The starting design was an antibody Fv directed against 2-C-methyl-D-erythritol 4-phosphate cytidylyltransferase (IspD) from Wigglesworthia glossinidia brevipalpis.

Target sequence: MINHPEIIVIFPAAGIGKRMGYKYPKQYIKIKNKTILEHSISLFIDKIYVKKILIAINKKDYWFNKLSILKNKKINIVIGGKSRTESVISALKFVSKVDWVLVHDAVRPCLHKNDLNKLLKVINISPFGAILAAPIYDTVKKSYGNFISHTIKRNKLWRALTPQLFNLKILINCLKIITSKGEIITDESSALEKCGYKLNLVHGRSDNIKITYPEDLNFANFFINNIKE

Starting design: VH: QVQLVQSGAEVKKPGSSVKVSCKASGGTFSDYAMHWVRQAPGQGLEWIGYIIPIFGTAEYNQKFKDKATITADESTNTAYMELSSLRSEDTAVYYCAREGYESEGYLFDYWGQGTLVTVSS VL: DIQMTQSPSTLSASVGDRVTITCSASSSVSYMHWYQQKPGKAPKLLIYDASSLESGVPARFSGSGSGTEFTLTISSLQPDDFATYYCQQYNSYPYTFGQGTKVEVK

Folding the sequences together gives this model.
């Protein structure tokens, strides 16, 4: 009998990465002799409370099978869908016998251990879940065409990060409801919000970046050095 | 490197309790399991259970669930094991061991020096 | 529970001998390790995942096997190798050790 939480981690990794200008998916670009995907997974692999890691890949993914991480028994592959949401739903079909799920971006290789630990402590205080988030420091402007409409007051505004922690049954139900209505979401926490659940915000580090544009590779290279040093 | 330093030997009377400590240094305490293993005189090793400090809940070998209580204090990087209703057969050396991970699985890579608990009248 | 059974329980050997210790699991295990323990000391990890040598362990130690049958070999016994050896499964709760094999001076 297991008294501590057991967790399954889902990595939606079926995207192509068009904004990077590369001919192959951006999660397979190497930094310090490991792919971005491998860096993003590495913090979770050695945790005894992580029961399984599900990676949703593109059906035409020719790169994953060459990674040595595939030999790790925690790693399981599922075929993702046309969208992030469909990829997460595909992975959730293989999740059982746990109460909690983490969803983490395949291109966030700079997560710090302490941020993950702070997020996981929410299990003790919330039946629903939480996300890592960082404050917005720059002035935020709303546009009207090519003109500034107005300044949005940035206090109480946060950048949503991953990992995001969810009660399994609630996440499945919320994603089912959202997809049945044809609604578009950008992260999994939105599904719980739209279903009326209150998620905790956990203050995470601003250097937990999502690699989106070519210049982000330089930032990730620097931040990964600082984690490992 | 990771070092585990345990509390000193104890001599106890039957029916009493004892609390053994294991202080970790040189590595992360909170997110790795800390295990307890015992060895009765002249006998082999027997796994008792573990705790993952960030969750504050422990797992037990069924044989020891009514004997042992495992706790952790993140502020001092110290794990504890309390043994209750001591009997002479509880006389043993008690080890803490930190869970390690190598490419394919888990193992015990760091061990405390052991704490002898002697139960006698 | 997965039982781990070692053979022999005691082994008398001389310096230079090739020593072989076996460990049988009651059901198939994927995670199996070998520990060395000297009197009055904590166990020390020698071999992990059946065959991988822990850092700092001399090359004369080797492990082999899979499924339910595993072997620890010392190719040329040294004075420092007289100790008790334990196999251990880390496959499922409760984690279990073999009963031990004492390697002693002939």
């Amino acid at each position: 009998m297991i008294n501590h939480p057991e967790i399954i981690v889902i990595f939606p990794a079926a995207g192509i990465g068009k904004r990077m200008g590369y001919k192959y998916p951006k999660q397979y670009i190497k930094i310090k002799n490991k792919t971005i995907l491998e860096h993003s997974i590495s913090l979770f692999i050695d945790k005894i409370y992580v029961k399984k890691i599900l990676i949703a890949i593109n059906k035409k993914d020719y790169w994953f099978n060459k990674l040595s991480i595939l030999k790790n028994k925690k790693i399981n592959i599922v075929i993702g869908g046309k969208s992030r949401t469909e990829s997460v739903i595909s992975a959730l079909k293989f999740v059982s016998k746990v109460d909690w799920v983490l969803v983490h971006d395949a291109v966030r290789p700079c997560l710090h251990k302490n941020d993950l630990n702070k997020l996981l402590k929410v299990i003790n205080i919330s039946p629903f879940g939480a996300i890592l988030a960082a404050p917005i420091y720059d002035t935020v402007k709303k546009s009207y065409g090519n003109f500034i409409s107005h300044t949005i007051k940035r206090n109480k505004l946060w950048r949503a990060l991953t990992p995001q922690l969810f009660n399994l049954k609630i996440l499945i139900n919320c994603l089912k409801i959202i997809t049945s209505k044809g609604e578009i979401i950008t992260d999994e926490s939105s599904a719980l919000e739209k279903c009326g659940y209150k998620l905790n915000l956990v203050h995470g580090r601003s250097d937990n970046i999502k690699i989106t544009y070519p210049e982000d590779l330089n930032f990730a290279n620097f931040f990964i050095n600082n984690i490992k040093e | 490197q990771v070092q585990l330093v345990q509390s000193g030997a104890e001599v106890k009377k039957p029916g009493s309790s004892v609390k053994v400590s294991c202080k970790a240094s040189g590595g992360t305490f909170s997110d790795y399991a800390m295990h307890w293993v015992r060895q009765a005189p002249g006998q082999g090793l027997e796994w008792i259970g573990y705790i993952i400090p960030i969750f504050g809940t422990a797992e037990y070998n069924q044989k020891f669930k009514d004997k042992a209580t495992i706790t952790a204090d993140e502020s001092t990087n110290t794990a504890y094991m309390e043994l209750s209703s001591l009997r002479s057969e509880d006389t043993a050396v008690y080890y803490c061991a930190r869970e390690g991970y190598e490419s394919e699985g888990y193992l015990f890579d760091y061990w405390g020096q052991g704490t002898l608990v002697t139960v006698s009248s | 529970d997965i039982q781990m059974t070692q053979s022999p329980s005691t082994l008398s050997a001389s310096v230079g001998d090739r020593v072989t210790i076996t460990c049988s699991a009651s059901s198939s295990v994927s995670y199996m390790h070998w520990y060395q323990q000297k009197p009055g000391k904590a166990p020390k990890l020698l071999i992990y995942d059946a065959s991988s040598l822990e850092s700092g362990v001399p090359a004369r130690f080797s492990g082999s096997g899979s499924g339910t049958e595993f072997t620890l070999t010392i190719s040329s016994l040294q004075p420092d190798d007289f100790a008790t050896y334990y196999c251990q499964q880390y496959n499922s709760y409760p984690y279990t050790f073999g009963q031990g094999t004492k390697v002693e001076v002939k």

Every structure and binding effect described here was predicted by computation, not measured. Residues are numbered sequentially along each chain, with antibody positions marked VH or VL.

The Fv sat on the target mainly through VH. In CDR-H2, VH I52, I54 and F55 covered a largely hydrophobic patch that included target P5, I48, Y49 and L120. In CDR-H3, VH Y101 and Y106 lay along target I45 to I48 and hydrogen-bonded to target N72 and K74, respectively. Salt bridges joined VH D31 to target K47 and VH E74 to target K121. At the margins, VL Y31 rested against target K73 and VL Y93 against target I2.

## Mutant 1: VL N91->Y

The replacement VL N91->Y, in CDR-L3, was predicted to impair binding relative to the starting design. The asparagine had made no lasting contact with the target, and the mutant could not be placed reliably, so contacts do not explain the loss. A bulky ring may have disturbed the neighbouring loops. The asparagine stayed.

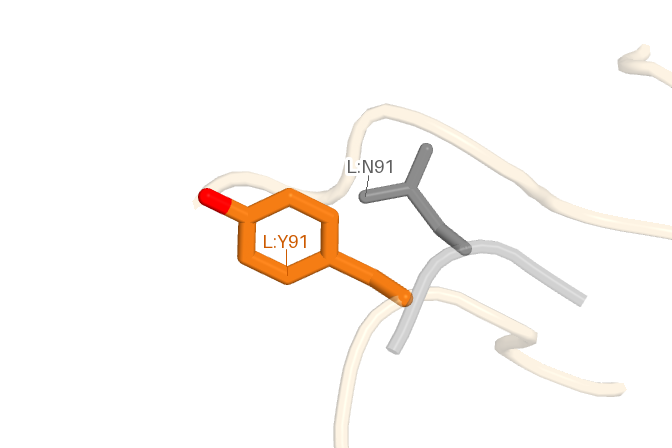
VL N91->Y, with the old side chain in gray and the new in orange; target residues, blue in close-ups, are too distant to appear here. Throughout, dashed lines are the polar contacts of just the one model drawn; the discussion ignores those that don't recur across predictions.

## Mutant 2: VL D49->A

With VL D49->A in CDR-L2, the mutant outperformed the starting design in silico. Neither side chain touched the target consistently, which suggests an indirect effect. One possibility is that the aspartate's charge was poorly accommodated where a small, neutral alanine fitted easily. This became the best design so far.

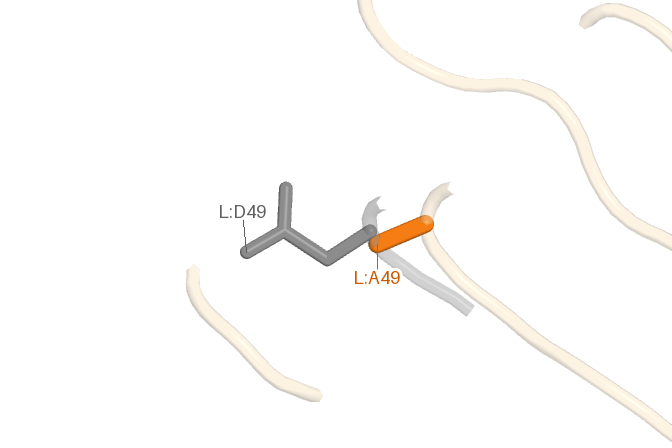
VL D49->A, with no target residue near enough to be drawn.

## Mutant 3: VH S103->F, VL V29->I and VL Y31->D

Combining VH S103->F, VL V29->I and VL Y31->D was expected to hurt binding severely. In the best design so far, VL Y31 hydrogen-bonded to target K73, while the other two positions had no stable contact. The mutant had no dependable binding orientation, and the damage could not be assigned to any one replacement. The combination was dropped.

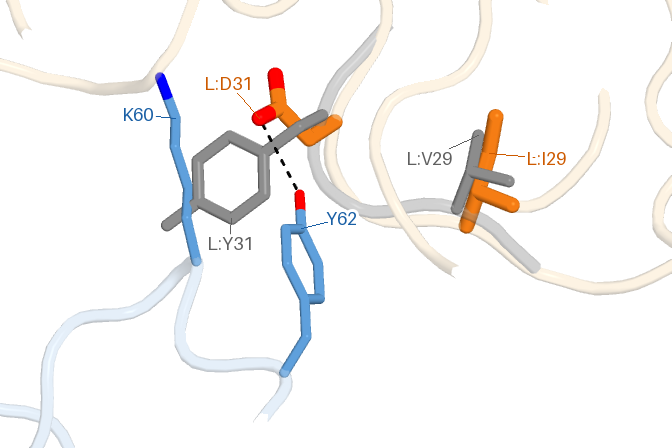
VL Y31->D and VL V29->I, with the old binder laid onto the new pose and target K60 and Y62 drawn.

## Mutant 4: VL V29->I

On its own, VL V29->I left predicted binding about the same. This CDR-L1 position stayed out of steady contact with either side chain. Contacts appeared elsewhere, from VH T57, E104 and Y106 to target N3, K71 and K74, respectively, but brought no evident benefit. The isoleucine alone therefore seemed an unlikely cause of the previous loss. It was not adopted here.

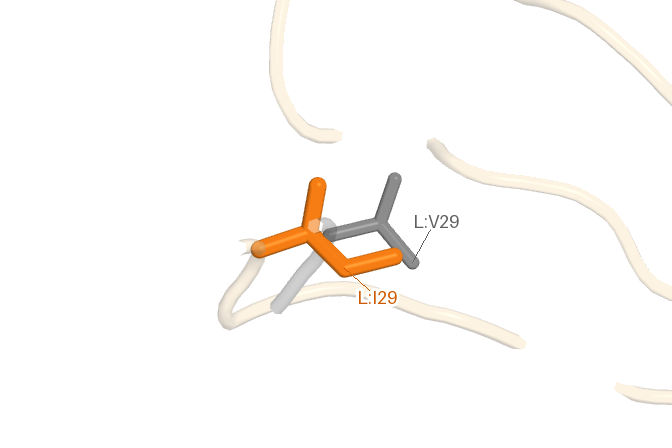
VL V29->I, with no target residue within drawing range.

## Mutant 5: VH E99->L, VL V29->I and VL Y31->D

The mutant carrying VH E99->L, VL V29->I and VL Y31->D roughly matched the best design so far in silico. VH L99 leaned against target I48 as the glutamate had. VL D31 exchanged the tyrosine's hydrogen bond to target K73 for a salt bridge, and VL I29 still had no regular partner.

Since the same VL pair was tolerated here, suspicion for mutant 3 fell on VH S103->F, although it was never tested alone. The best design so far was unchanged.

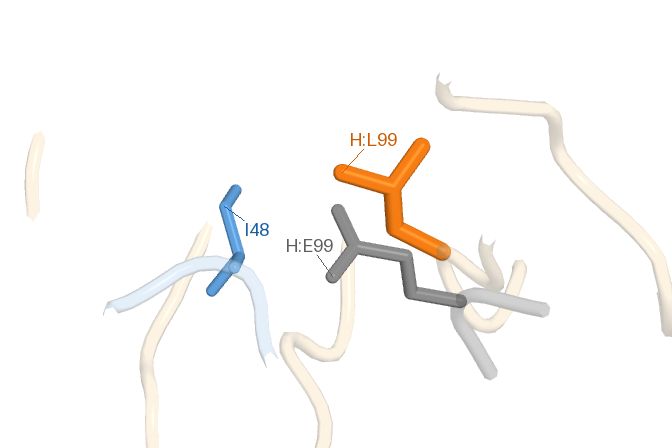
VH E99->L beside target I48.

## Mutant 6: VH F55->W, VL V29->I and VL Y31->D

Together, VH F55->W, VL V29->I and VL Y31->D underperformed in silico. The tryptophan kept the phenylalanine's contacts with target P5, Y49 and L120, reached target I7 and I123, and hydrogen-bonded to the backbone of target L120. However, neither VL residue engaged the target, so the link from VL position 31 to target K73 was lost.

The larger ring may have shifted the Fv at the expense of that distant contact, though its effect was not isolated. Added contacts at one site did not ensure a better design, and the set was discarded.

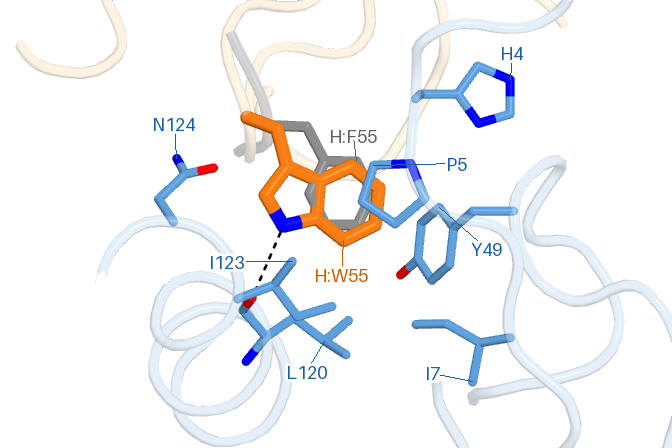
VH F55->W among target H4, P5, I7, Y49, L120, I123 and N124.

## Mutant 7: VH E99->Q and VH E104->D

The CDR-H3 pair VH E99->Q and VH E104->D was predicted to improve binding. Glutamine preserved the contact with target I48. VH E104 had lain against target N72 and bonded to its backbone, whereas the shorter aspartate touched target N72 and K73 and bonded to the backbone of K73.

Removing a charge beside hydrophobic target I48 may have been favorable, and a compact acid may have fitted the target's lysine-rich loop more closely. The contributions could not be separated, and both replacements were carried forward.

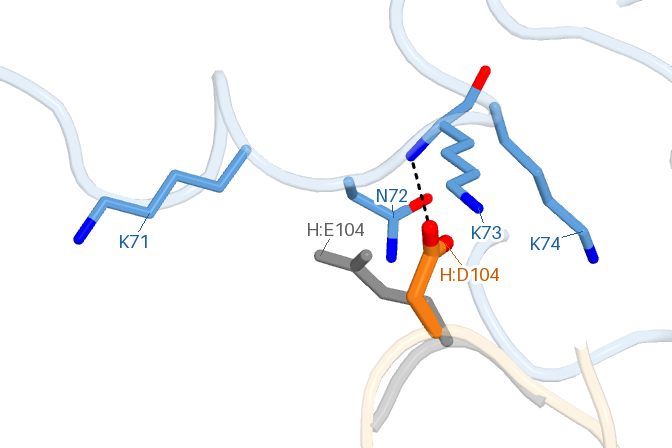
VH E104->D beside target K71, N72, K73 and K74.

## Mutant 8: VH S103->G and VH D104->T

Making VH S103->G with VH D104->T was expected neither to help nor to hurt. The glycine grazed target N72, where serine had lacked a steady contact. The threonine only brushed target K71 and N72 and lost the backbone bond to target K73. A new hydrogen bond from VL S30 to that lysine may have compensated. Neither replacement was kept.

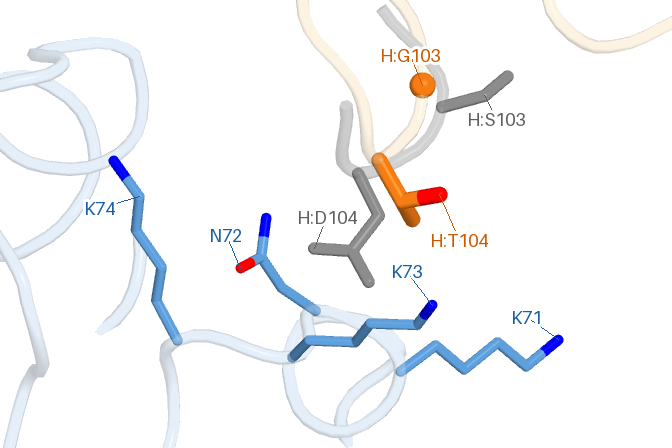
VH D104->T and VH S103->G near target K71 to K74.

## Mutant 9: VH I54->L

In CDR-H2, VH I54->L made no appreciable difference to predicted binding. Leucine, a hydrophobic residue of the same size, met the same target residues: Y49, N117, L120 and K121. Nearby, target K113 lost its hydrogen bond to VH Y32 but gained a salt bridge to VH D31, and VH A33 reached target I48. These shifts may have balanced out, and the best design so far stood.

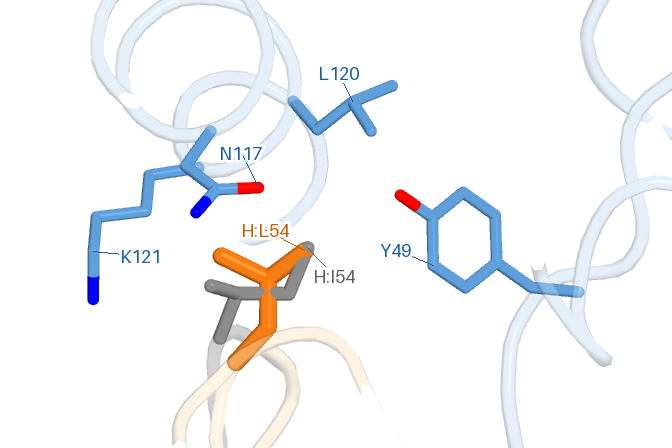
VH I54->L against target Y49, N117, L120 and K121.

## Mutant 10: VH I54->L, VH E59->Q and VH G105->E

The combination of VH I54->L, VH E59->Q and VH G105->E came out about level in silico. Leucine again kept the isoleucine's partners. VH Q59 gave up the glutamate's packing along target I2 to H4, and its bonds to the target backbone moved from N3 and H4 to M1 and N3. VH E105 only just reached target K73, where glycine had no persistent contact.

Elsewhere, VH T28 gained target E229 and VH Y32 lost its bond to target K113. The rearrangement offered no net advantage and was not retained.

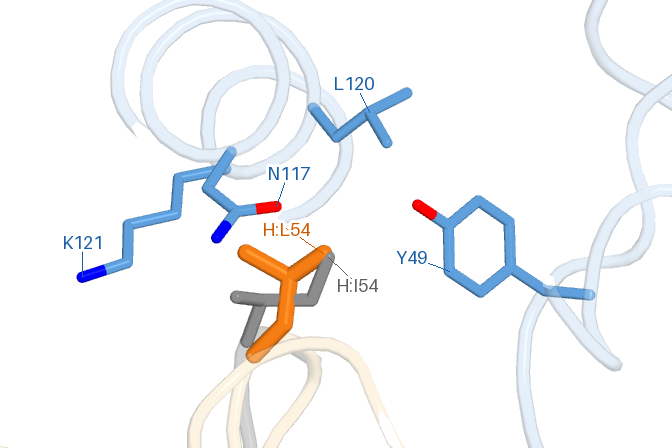
VH I54->L in the combined mutant, with target Y49, N117, L120 and K121.

## Mutant 11: VH D104->S and VL Y90->H

Predicted binding hardly moved with VH D104->S and VL Y90->H. Serine stayed against target N72 and K73 and bonded to the backbone of target K71 and K73, suggesting that a small polar residue could serve here without a charge. VL position 90 had no consistent target contact before or after. Extra packing, of VH A33 against target I48 and VH Y101 against target N72 and K74, did not tip the balance, and the pair was set aside.

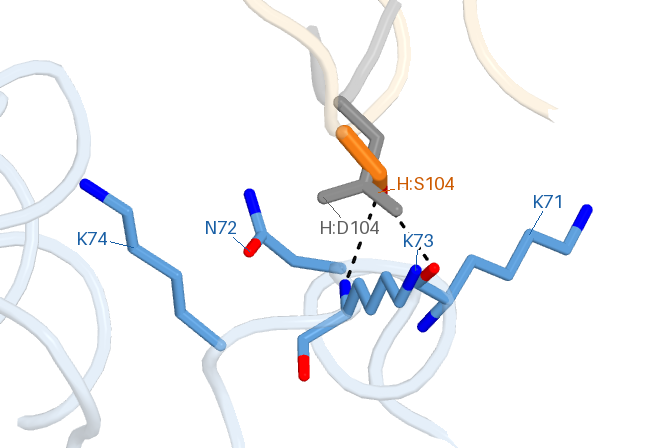
VH D104->S alongside target K71 to K74.

## Mutant 12: VH E102->R and VL V29->I

A mutant with VH E102->R and VL V29->I outperformed the best design so far in silico. Neither position held a steady target contact before or after, but the adjacent VH S103 gained a backbone hydrogen bond with target N72.

The arginine may have helped CDR-H3 settle against that loop, perhaps by easing repulsion with VH D104. It seemed the likelier contributor because VL V29->I alone had been neutral, although that was in an earlier design. Both were carried forward.

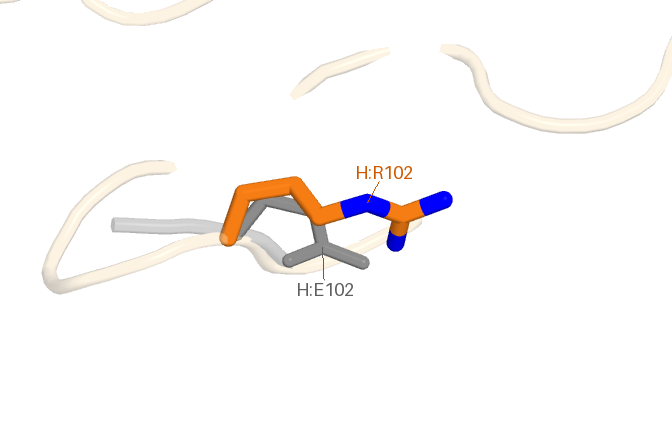
VH E102->R, with no target residue close enough to show.

## Mutant 13: VH I54->L

Applied to the updated design, VH I54->L was expected to help binding slightly. Its partners remained target Y49, N117, L120 and K121, so the contacts did not explain the gain. Leucine's different branching may have fitted marginally better after the intervening changes, since the same replacement had been neutral before. It was kept.

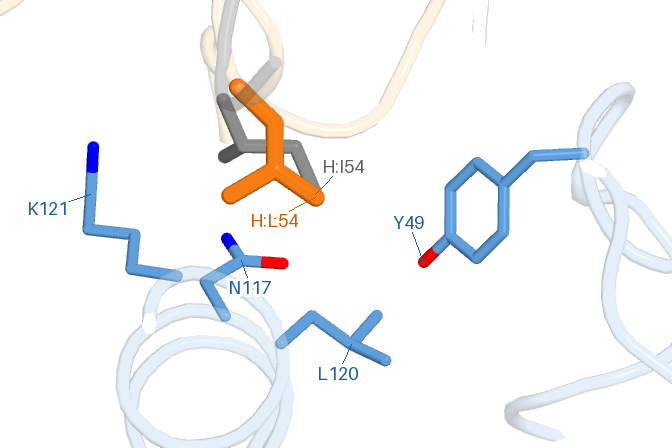
VH I54->L in the updated design, facing target Y49, N117, L120 and K121.

## Mutant 14: VL Y93->W

The CDR-L3 replacement VL Y93->W was predicted to leave binding essentially unchanged. The tyrosine no longer touched the target steadily, and the larger tryptophan reached target I2. VH D31 also met target N117, and VH T57 bonded to the backbone of target H4. However, VH Q99 lost its bond to the backbone of target D46, possibly offsetting those gains. The tyrosine stayed.

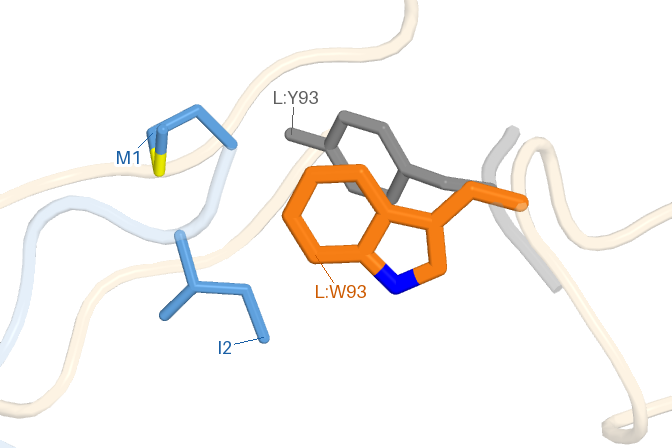
VL Y93->W near target M1 and I2.

## The final design and what the target wants

Mutant 13 was the best overall and far outperformed the starting design in silico. It carried VH I54->L, E99->Q, E102->R and E104->D, together with VL V29->I and D49->A, and its interface was modelled with confidence.

Final design: VH: QVQLVQSGAEVKKPGSSVKVSCKASGGTFSDYAMHWVRQAPGQGLEWIGYIIPLFGTAEYNQKFKDKATITADESTNTAYMELSSLRSEDTAVYYCARQGYRSDGYLFDYWGQGTLVTVSS VL: DIQMTQSPSTLSASVGDRVTITCSASSSISYMHWYQQKPGKAPKLLIYAASSLESGVPARFSGSGSGTEFTLTISSLQPDDFATYYCQQYNSYPYTFGQGTKVEVK

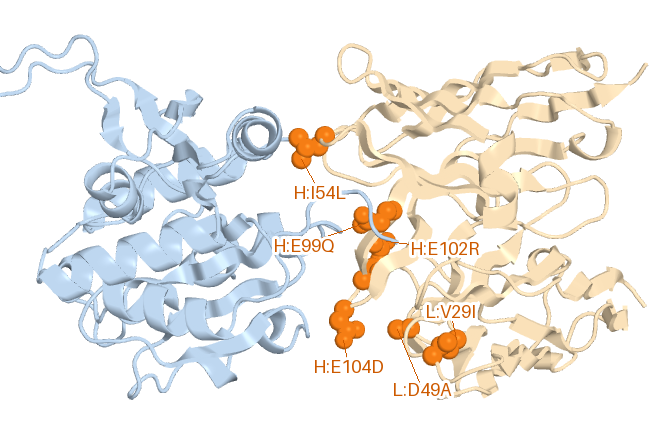
The whole final complex, with the target in pale blue, the binder in pale orange and side chains that differ from the start as orange spheres.

The predictions favored an interface carried by VH. Aliphatic residues at VH 52 and 54 and phenylalanine at VH 55 covered the patch around target I48, Y49 and L120. Tyrosines at VH 32, 50, 101 and 106 combined packing with hydrogen bonds, and acids at VH 31, 74 and 104 paired with target K47, K121 and K73. Many of these positions were never varied, so their importance is inferred from the modelled contacts.

In CDR-H3, the predictions favored a neutral glutamine at VH 99, bonded to the backbone of target D46, and a short polar residue such as aspartate or serine at VH 104. Away from direct contact, they preferred alanine at VL 49, and arginine at VH 102 together with isoleucine at VL 29. They argued against tyrosine at VL 91 and, less certainly because other replacements came with them, against phenylalanine at VH 103 and tryptophan at VH 55.